User: How does this nanobody sit on its target, a Replication factor C C-terminal domain-containing protein from Streblomastix strix?

Target: MNQYVSQPDPVIAQRIATFYSLAASQGRINSNAVIDICAQNGVGCTSDVARQILSTAAGAEQKVTQEKFVYHVGLYISKNIKR

Starting nanobody: EVQLQASGGGLVQAGGSLRLSCAASRSISRLARIGWYRQAPGKQRELVASIRLFGTTNYPDSVKGRFAISRDNAENTVYLQMNSLKPEDTAVYYCNTDTYSDRDFWGQGTQVTVSS

Predicted starting complex, target first:
């Protein structure tokens, strides 16, 4: 894992943004979405990890915005690609 | 909103085969999972087969090896091939989809009756 990865790869970020626009409804998006977009990018993701990512992305807002989903899921994928 | 139309049910002799179709009103390439469930009188609805967006299938032991689910994204249709049918398979069969936002959509049921 590259210790300097602090932002998602822009190509990965765009894929996730496109996916979020089709998958989410009013800030609702579930752990299967995280698992599947990770798998589509060659990264394994367990249900527990997916729930943790979503919990972090939701924060105190209790909804997962596109910006937060793209950042947190994208960062996870970028850090774990080629492991 | 997704509308699902199940068809292909009917009366068949034990040992026979039947193919159910589930046509969707929207592209199934955007749906997380499409599944077939069945419900016999007095029983709870149970999963019979499912297929995820990227192809993973799941079957309970009671139908494994006899039933096969497949999807045709170009036709927006999911199929359930049912072979070696038994009277115990008699039920109303429903197709359903789960979205990535915890929304469920159900089709109307189609009756399958397997006579001995």
């Amino acid at each position: 894992m590259n210790q300097y990865v602090s932002q998602p790869d822009p190509v990965i970020a765009q894929r996730i943004a496109t996916f979020y626009s089709l998958a989410a409804s009013q800030g609702r998006i579930n752990s299967n979405a995280v698992i599947d977009i990770c798998a589509q990018n060659g990264v394994g993701c367990t249900s527990d990890v997916a729930r943790q990512i979503l919990s972090t992305a939701a924060g105190a807002e209790q909804k997962v915005t596109q910006e937060k989903f793209v950042y947190h899921v994208g960062l996870y994928i970028s850090k774990n690609i080629k492991r | 909103e997704v509308q699902l139309q199940a068809s292909g049910g009917g009366l068949v002799q034990a040992g026979g085969s039947l193919r159910l179709s589930c046509a969707a009103s929207r592209s199934i390439s955007r749906l997380a999972r499409i599944g077939w469930y069945r419900q016999a009188p007095g029983k709870q609805r149970e999963l019979v087969a499912s297929i995820r967006l990227f192809g993973t299938t799941n079957y309970p032991d009671s139908v494994k090896g006899r039933f096969a689910i497949s999807r045709d994204n170009a036709e927006n249709t999911v199929y359930l091939q049912m072979n070696s049918l038994k009277p115990e398979d008699t039920a109303v069969y429903y197709c359903n989809t789960d979205t990535y936002s915890d929304r469920d959509f159900w089709g109307q049921g189609t009756q399958v009756t397997v006579s001995s």

Model: All structures and binding outcomes here are predicted from modelled interfaces, not measured. Numbering runs sequentially along each chain, without an antibody scheme.

The binder's CDR3 lies at the centre. Its Tyr100 packs against the target's helical Phe19, Ala23, Asn32, Ala33 and Asp36, and hydrogen-bonds to Asp36 and, through its backbone, to Asn30 in a target loop. Binder Thr99 and Asp102 also hydrogen-bond to Asn30, while Ser101 rests against target Ser25 and Arg28. In CDR2, Arg52 forms a salt bridge with target Asp36, and Phe54 lies against Asp36 and Gln40. In CDR1, Arg30 leans on target Leu22.

User: In the first round, can Arg30Val with Tyr100Val be regarded as beneficial for engaging the target?

Model: No, the pair is predicted to be highly detrimental. Arg30 reached target Leu22 and Tyr100 filled the central site, but the variant has no reliable placement. Valine is short and lacks a hydroxyl, a plausible problem at position 100, though either substitution could contribute.

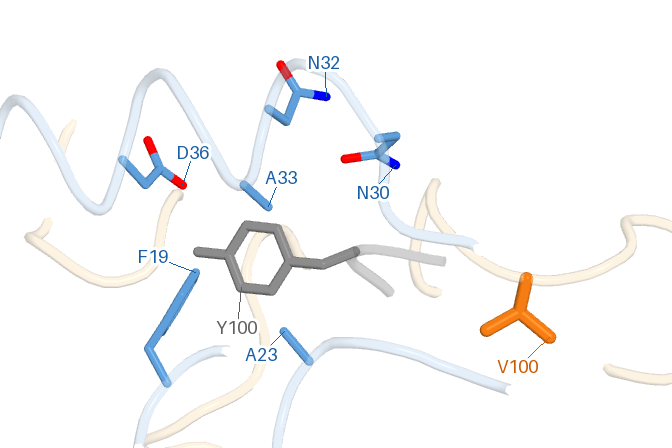
Tyr100Val overlaid on the earlier pose near target Phe19, Asn30 and Asp36, with old side chains gray, new ones orange and target residues blue. Throughout, dashed lines are the polar contacts of just the one model drawn; the text counts only contacts that most of the models share.

User: Would you expect Leu31Phe with Asp98Glu to destabilise the complex?

Model: No, the complex is predicted to be stabilised, and this becomes the best design so far. Neither position, in CDR1 and CDR3 respectively, touches the target steadily before or after. An effect on loop shape is possible, but the contacts offer no explanation.

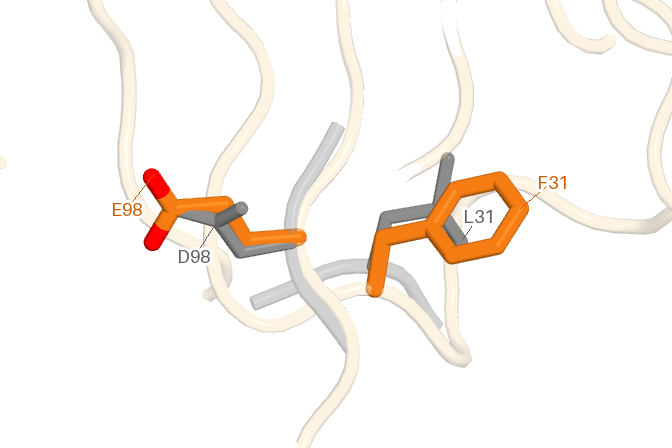
Leu31Phe and Asp98Glu, with no target residue close enough to draw.

User: Is Ile34Thr a gain-of-affinity substitution?

Model: No, predicted affinity is about unchanged. This CDR1 position makes no lasting target contact with either side chain, and seems to tolerate the smaller, more polar threonine. Ile34 stays.

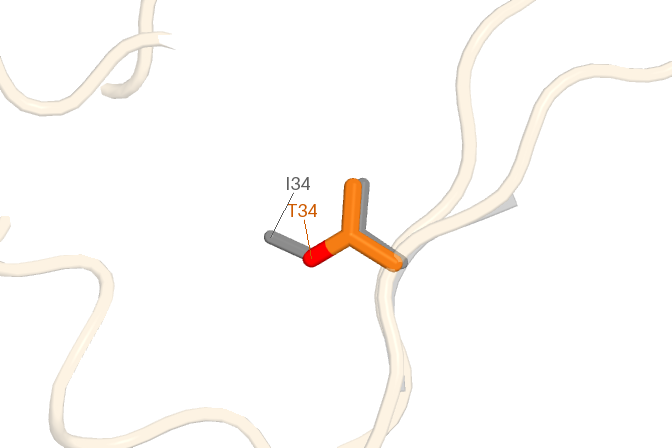
Ile34Thr, with no target residue in drawing range.

User: I only have budget for variants that improve binding. Does Ser29Arg with Asp104Ser qualify?

Model: It qualifies; predicted binding goes up, and both substitutions join the best design so far. They add a positive charge to CDR1 and remove a negative one from CDR3. Neither position engages the target consistently in either design, so the cause is unclear.

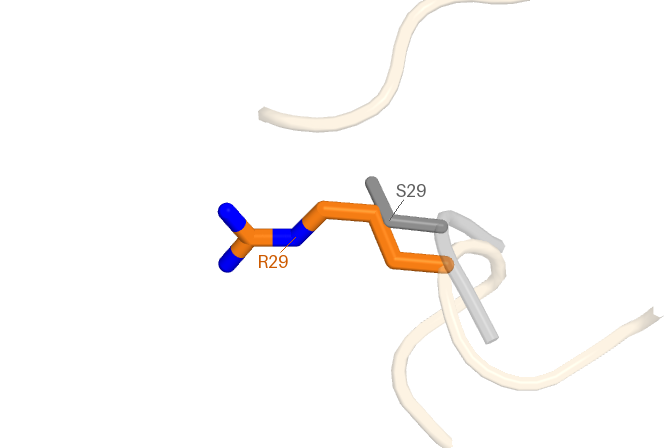
Ser29Arg, with no target residue near enough to show.

User: Is this binder improved by Arg30Ser with Tyr100Ile?

Model: It appears not; predicted binding worsens sharply. Arg30 by now only grazes target Ser21 and Leu22, whereas Tyr100 retains its full network. The variant finds no dependable pose, probably more because branched isoleucine cannot replace the phenol ring, although the substitutions are not separated.

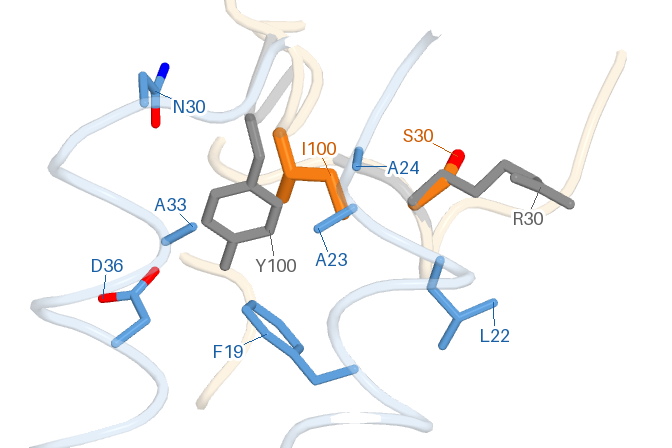
Tyr100Ile and Arg30Ser overlaid on the earlier pose near target Phe19, Leu22 and Asp36.

User: Is Arg52Trp likely to be harmful to binding?

Model: Yes, it is predicted to be harmful, so Arg52 stays. The salt bridge to target Asp36 disappears, and tryptophan gains no steady contact in return. This lone substitution suggests that bulk is no replacement for a positive charge facing that carboxylate.

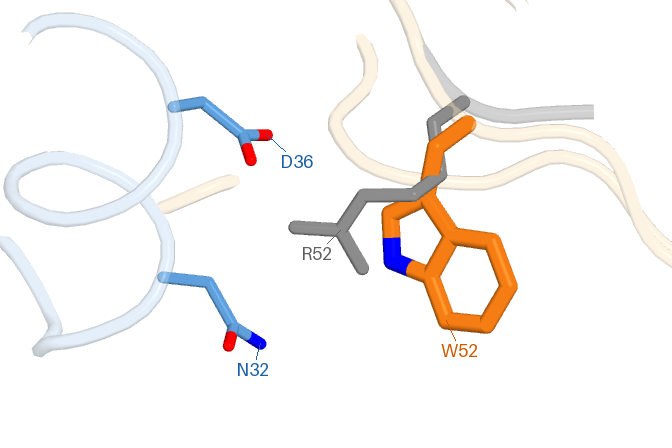
Arg52Trp beside target Asn32 and Asp36.

User: Can Arg52Ile with Tyr100Leu be regarded as beneficial?

Model: No, the prediction is strongly detrimental, with no credible pose. Both original side chains made polar contacts with target Asp36. Two hydrocarbon replacements would leave that acid without either partner, which may explain the loss.

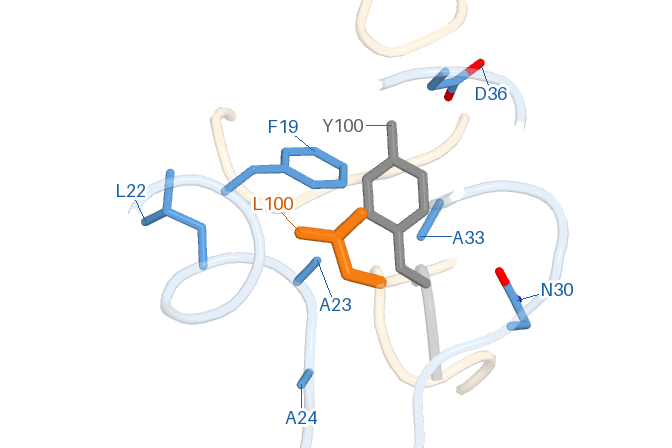
Tyr100Leu overlaid on the earlier pose near target Phe19, Ala23 and Asp36.

User: Would you expect Phe54Gln to destabilise the complex?

Model: No, predicted stability stays about the same, and the substitution is not kept. Phe54 lies against target Phe19, Asp36 and Gln40 at this stage, while glutamine only brushes Asp36. Elsewhere, binder Arg30 settles onto target Leu22, perhaps compensating. The ring at 54 looks dispensable.

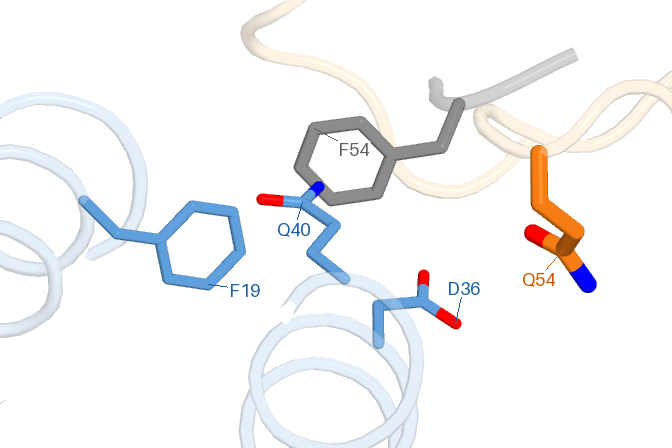
Phe54Gln beside target Phe19, Asp36 and Gln40.

User: Does Tyr100Ser with Asp102Tyr bring a gain of affinity?

Model: No, it greatly reduces predicted affinity, and the binder's placement becomes uncertain. Serine keeps a hydroxyl but lacks the ring that reached across the target's helices. Tyrosine at 102 also replaces the carboxylate that hydrogen-bonded to target Asn30, so either change could matter.

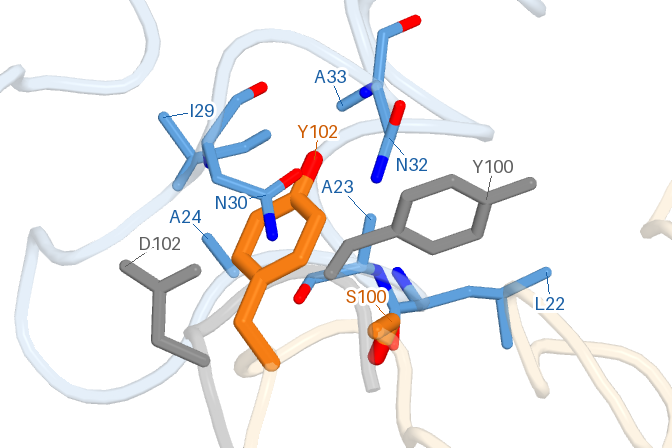
Tyr100Ser and Asp102Tyr overlaid on the earlier pose near target Ala23, Asn30 and Ala33.

User: On my budget for improvements only, does Ile34Thr with Glu98Asp qualify?

Model: It doesn't; predicted binding is flat, and neither is kept. Both positions remain without steady target contact. Since Ile34Thr alone was neutral, restoring Asp98 seems to cost little, which hints that Leu31Phe mattered more in the second round.

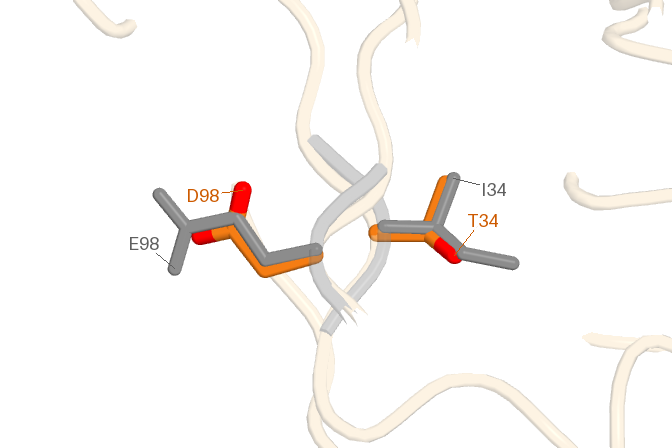
Ile34Thr and Glu98Asp, with no target residue close enough to draw.

User: Is the binder improved by Phe54Tyr with Tyr100Lys?

Model: It appears not; predicted binding is far worse, and no convincing pose emerges. Position 54 merely gains a hydroxyl near target Gln40, so position 100 is the likelier cause. Lysine could in principle pair with target Asp36, but offers no flat surface for Phe19 and the nearby alanines.

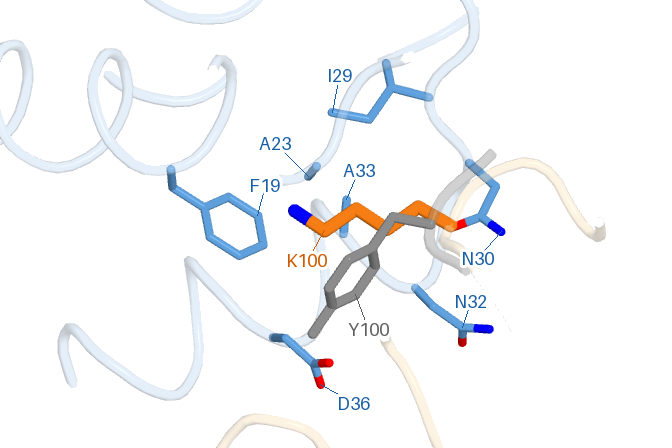
Tyr100Lys overlaid on the earlier pose near target Phe19, Ala33 and Asp36.

User: Is Phe54Tyr with Asp102Ala likely to be harmful?

Model: Yes, the predictions point to harm. Tyr54 stays against target Asp36 and Gln40 and adds a hydrogen bond to Gln40, but leaves Phe19. Ala102 loses the aspartate's hydrogen bond to target Asn30 and hardly reaches it. That loss may outweigh the new bond, though neither substitution is tested alone.

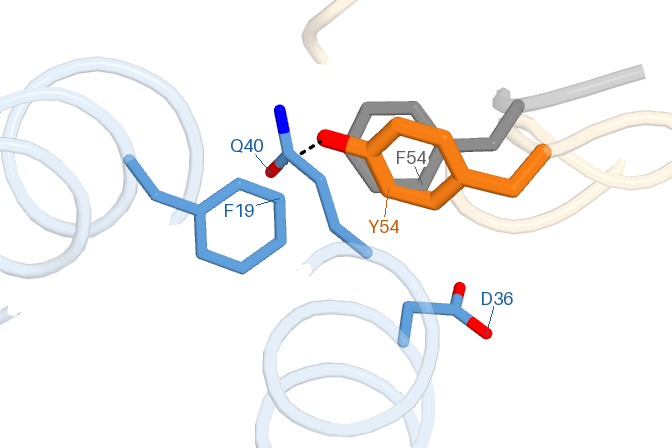
Phe54Tyr beside target Phe19, Asp36 and Gln40.

User: Can Arg52Tyr with Tyr100Phe be considered beneficial?

Model: No, it is predicted to be very detrimental, leaving no trustworthy pose. Phenylalanine preserves the ring at 100, but the pair removes both the hydroxyl and the positive charge that served target Asp36. Aromatic packing alone seems insufficient here.

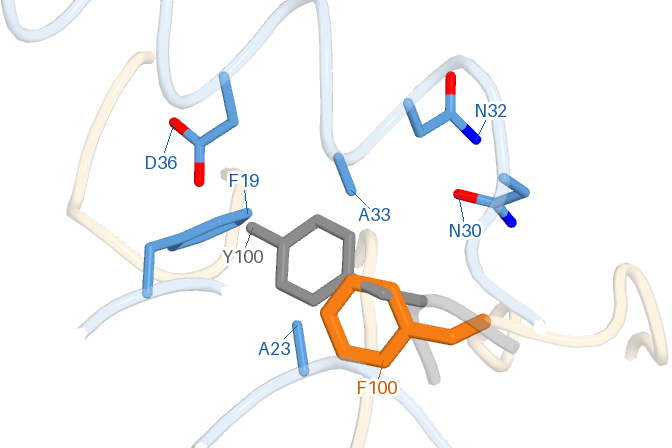
Tyr100Phe among target Phe19, Ala23, Asn30 and Asp36.

User: Would you expect Phe54Leu to destabilise the complex?

Model: No, the model has it stabilised, making this the best design so far. Leucine gives up the ring's contacts with target Phe19 and Asp36 but still rests on Gln40, and binder Arg30 packs against target Leu22. Arg30 did that with Gln54 too, without a gain, so the advantage may lie in a smaller nonpolar side chain that keeps its hold on Gln40.

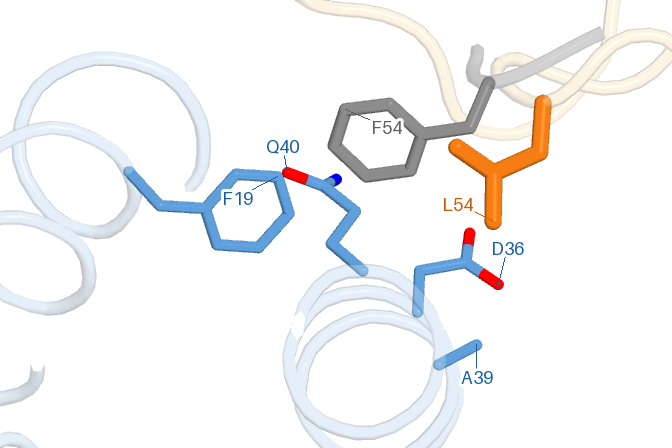
Phe54Leu beside target Phe19, Asp36, Ala39 and Gln40.

User: Is Arg52Ile with Thr99Gln a gain-of-affinity pair?

Model: No, predicted affinity falls steeply. Isoleucine only skims target Asp36, where arginine formed a salt bridge. Position 99 makes just marginal contact with target Asn30, whether as threonine or glutamine. The lost bridge is the visible change, consistent with Arg52Trp, but Gln99 may add to the damage.

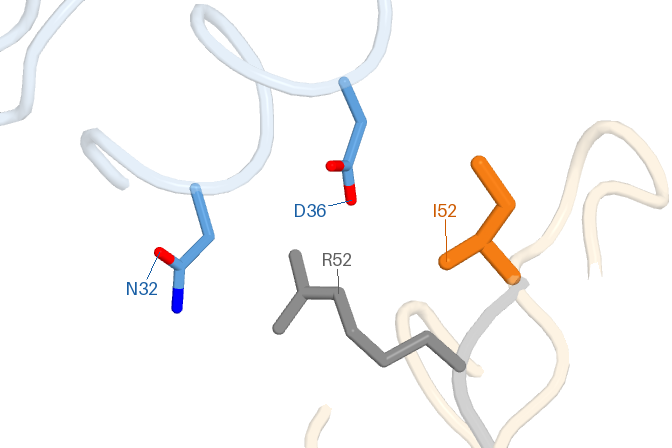
Arg52Ile beside target Asn32 and Asp36.

User: Does Tyr100Arg with Ser101Asp qualify for my budget?

Model: It doesn't; predicted binding drops a long way. Ser101 rested on target Arg28 and Tyr100 bonded to target Asp36, so both new charges look complementary on paper. Yet the variant has no settled pose, suggesting that charge matching cannot replace the tyrosine's fit.

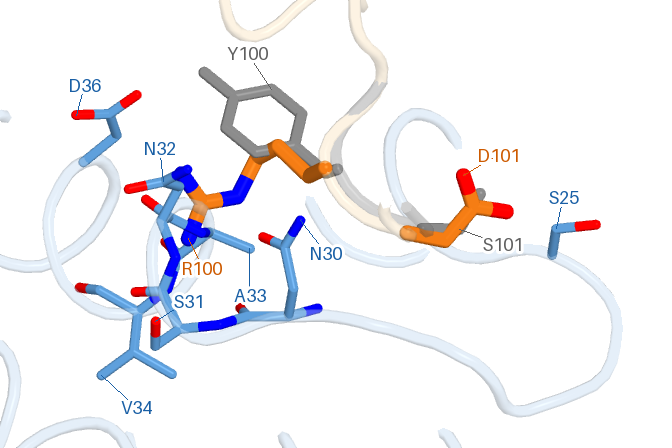
Tyr100Arg and Ser101Asp overlaid on the earlier pose near target Ser25, Asn30 and Asp36.

User: Is the binder improved by Tyr100Phe with Asp102Gly?

Model: It appears not; modelled binding is much worse, and the placement is unreliable. Arg52 is present this time, but the side chains that hydrogen-bonded to target Asp36 and Asn30 both lose that ability. Glycine may also loosen CDR3, so the missing hydroxyl cannot take all the blame.

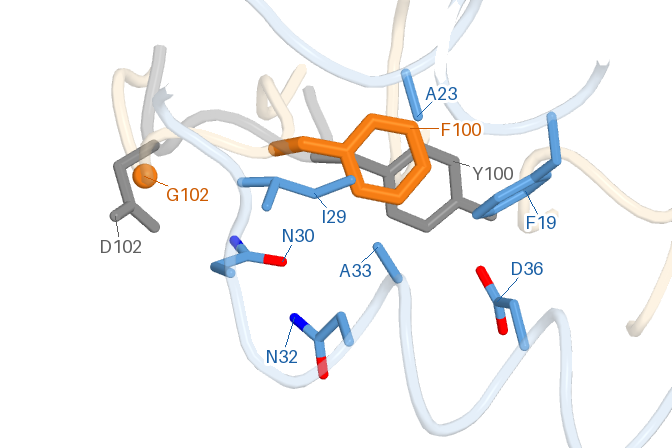
Tyr100Phe and Asp102Gly near target Phe19, Asn30 and Asp36.

User: Is Ser101Asn likely to be harmful?

Model: No, it is predicted to be neutral, and Ser101 stays. Asparagine keeps the contact with target Arg28, reaches Ser25 and hydrogen-bonds to the backbone of Ala23. Meanwhile, binder Asp102 loses its packing against target Asn30, so the gains and the loss may cancel.

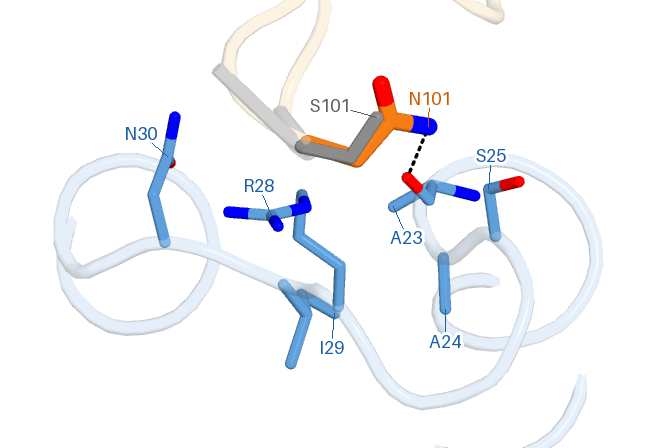
Ser101Asn beside target Ala23, Ser25 and Arg28.

User: Can Thr99Asn with Tyr100Asn be regarded as beneficial?

Model: No, it is predicted to be severely detrimental, with no well-defined pose. Thr99 had only slight contact with target Asn30, so the larger loss is probably at 100. Asparagine can hydrogen-bond, but is likely too short and polar to span the patch from target Phe19 to Asp36.

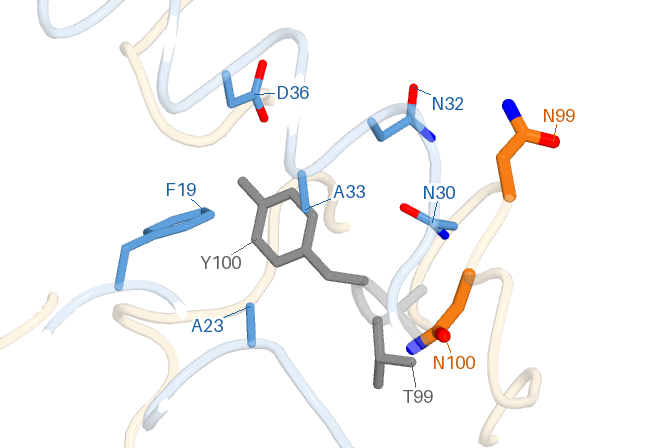
Tyr100Asn and Thr99Asn overlaid on the earlier pose near target Phe19, Asn30 and Asp36.

User: Which design comes out best overall?

Model: The one from the Phe54Leu round, which also carries Ser29Arg, Leu31Phe, Asp98Glu and Asp104Ser. It is predicted to bind far better than the starting design, with a confidently modelled interface.

Final nanobody: EVQLQASGGGLVQAGGSLRLSCAASRSIRRFARIGWYRQAPGKQRELVASIRLLGTTNYPDSVKGRFAISRDNAENTVYLQMNSLKPEDTAVYYCNTETYSDRSFWGQGTQVTVSS

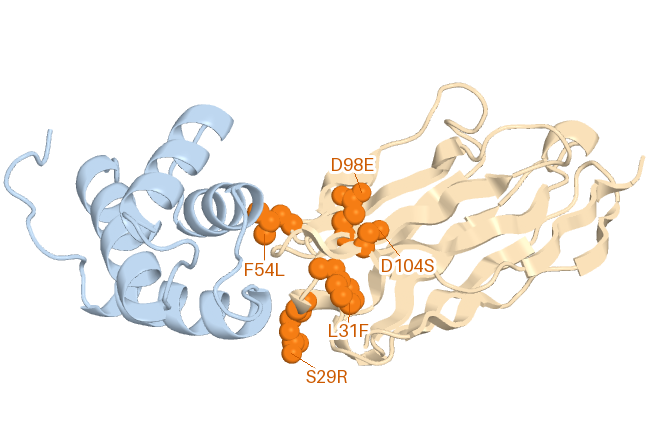
The final complex, with the target pale blue, the binder pale orange and side chains that differ from the start as orange spheres.

User: What does this target want from a binder?

Model: The predictions favor a tyrosine at binder position 100, with its ring against the target's Phe19, Ala23, Asn32 and Ala33, its hydroxyl toward Asp36 and its backbone bonded to Asn30. Every variant replacing it fares far worse, although each also carries a second substitution. They also favor Arg52 as a positive partner for target Asp36 and, less certainly, Asp102 as a hydrogen-bonding partner for target Asn30.

The edges allow more freedom. Leucine against target Gln40 does best among the residues tried at 54, and serine or asparagine suits 101. Binder Arg30 ends up packed on target Leu22 and hydrogen-bonded to its backbone. Arg29, Phe31, Glu98 and Ser104 come with predicted gains that direct contacts do not explain. Binder Arg103 sits near the like-charged target Arg28, a possible weakness that is untested.

The predictions argue against replacing Tyr100, putting uncharged bulk at 52, or giving up the polar contacts with target Asp36 and Asn30 for new ones at the rim.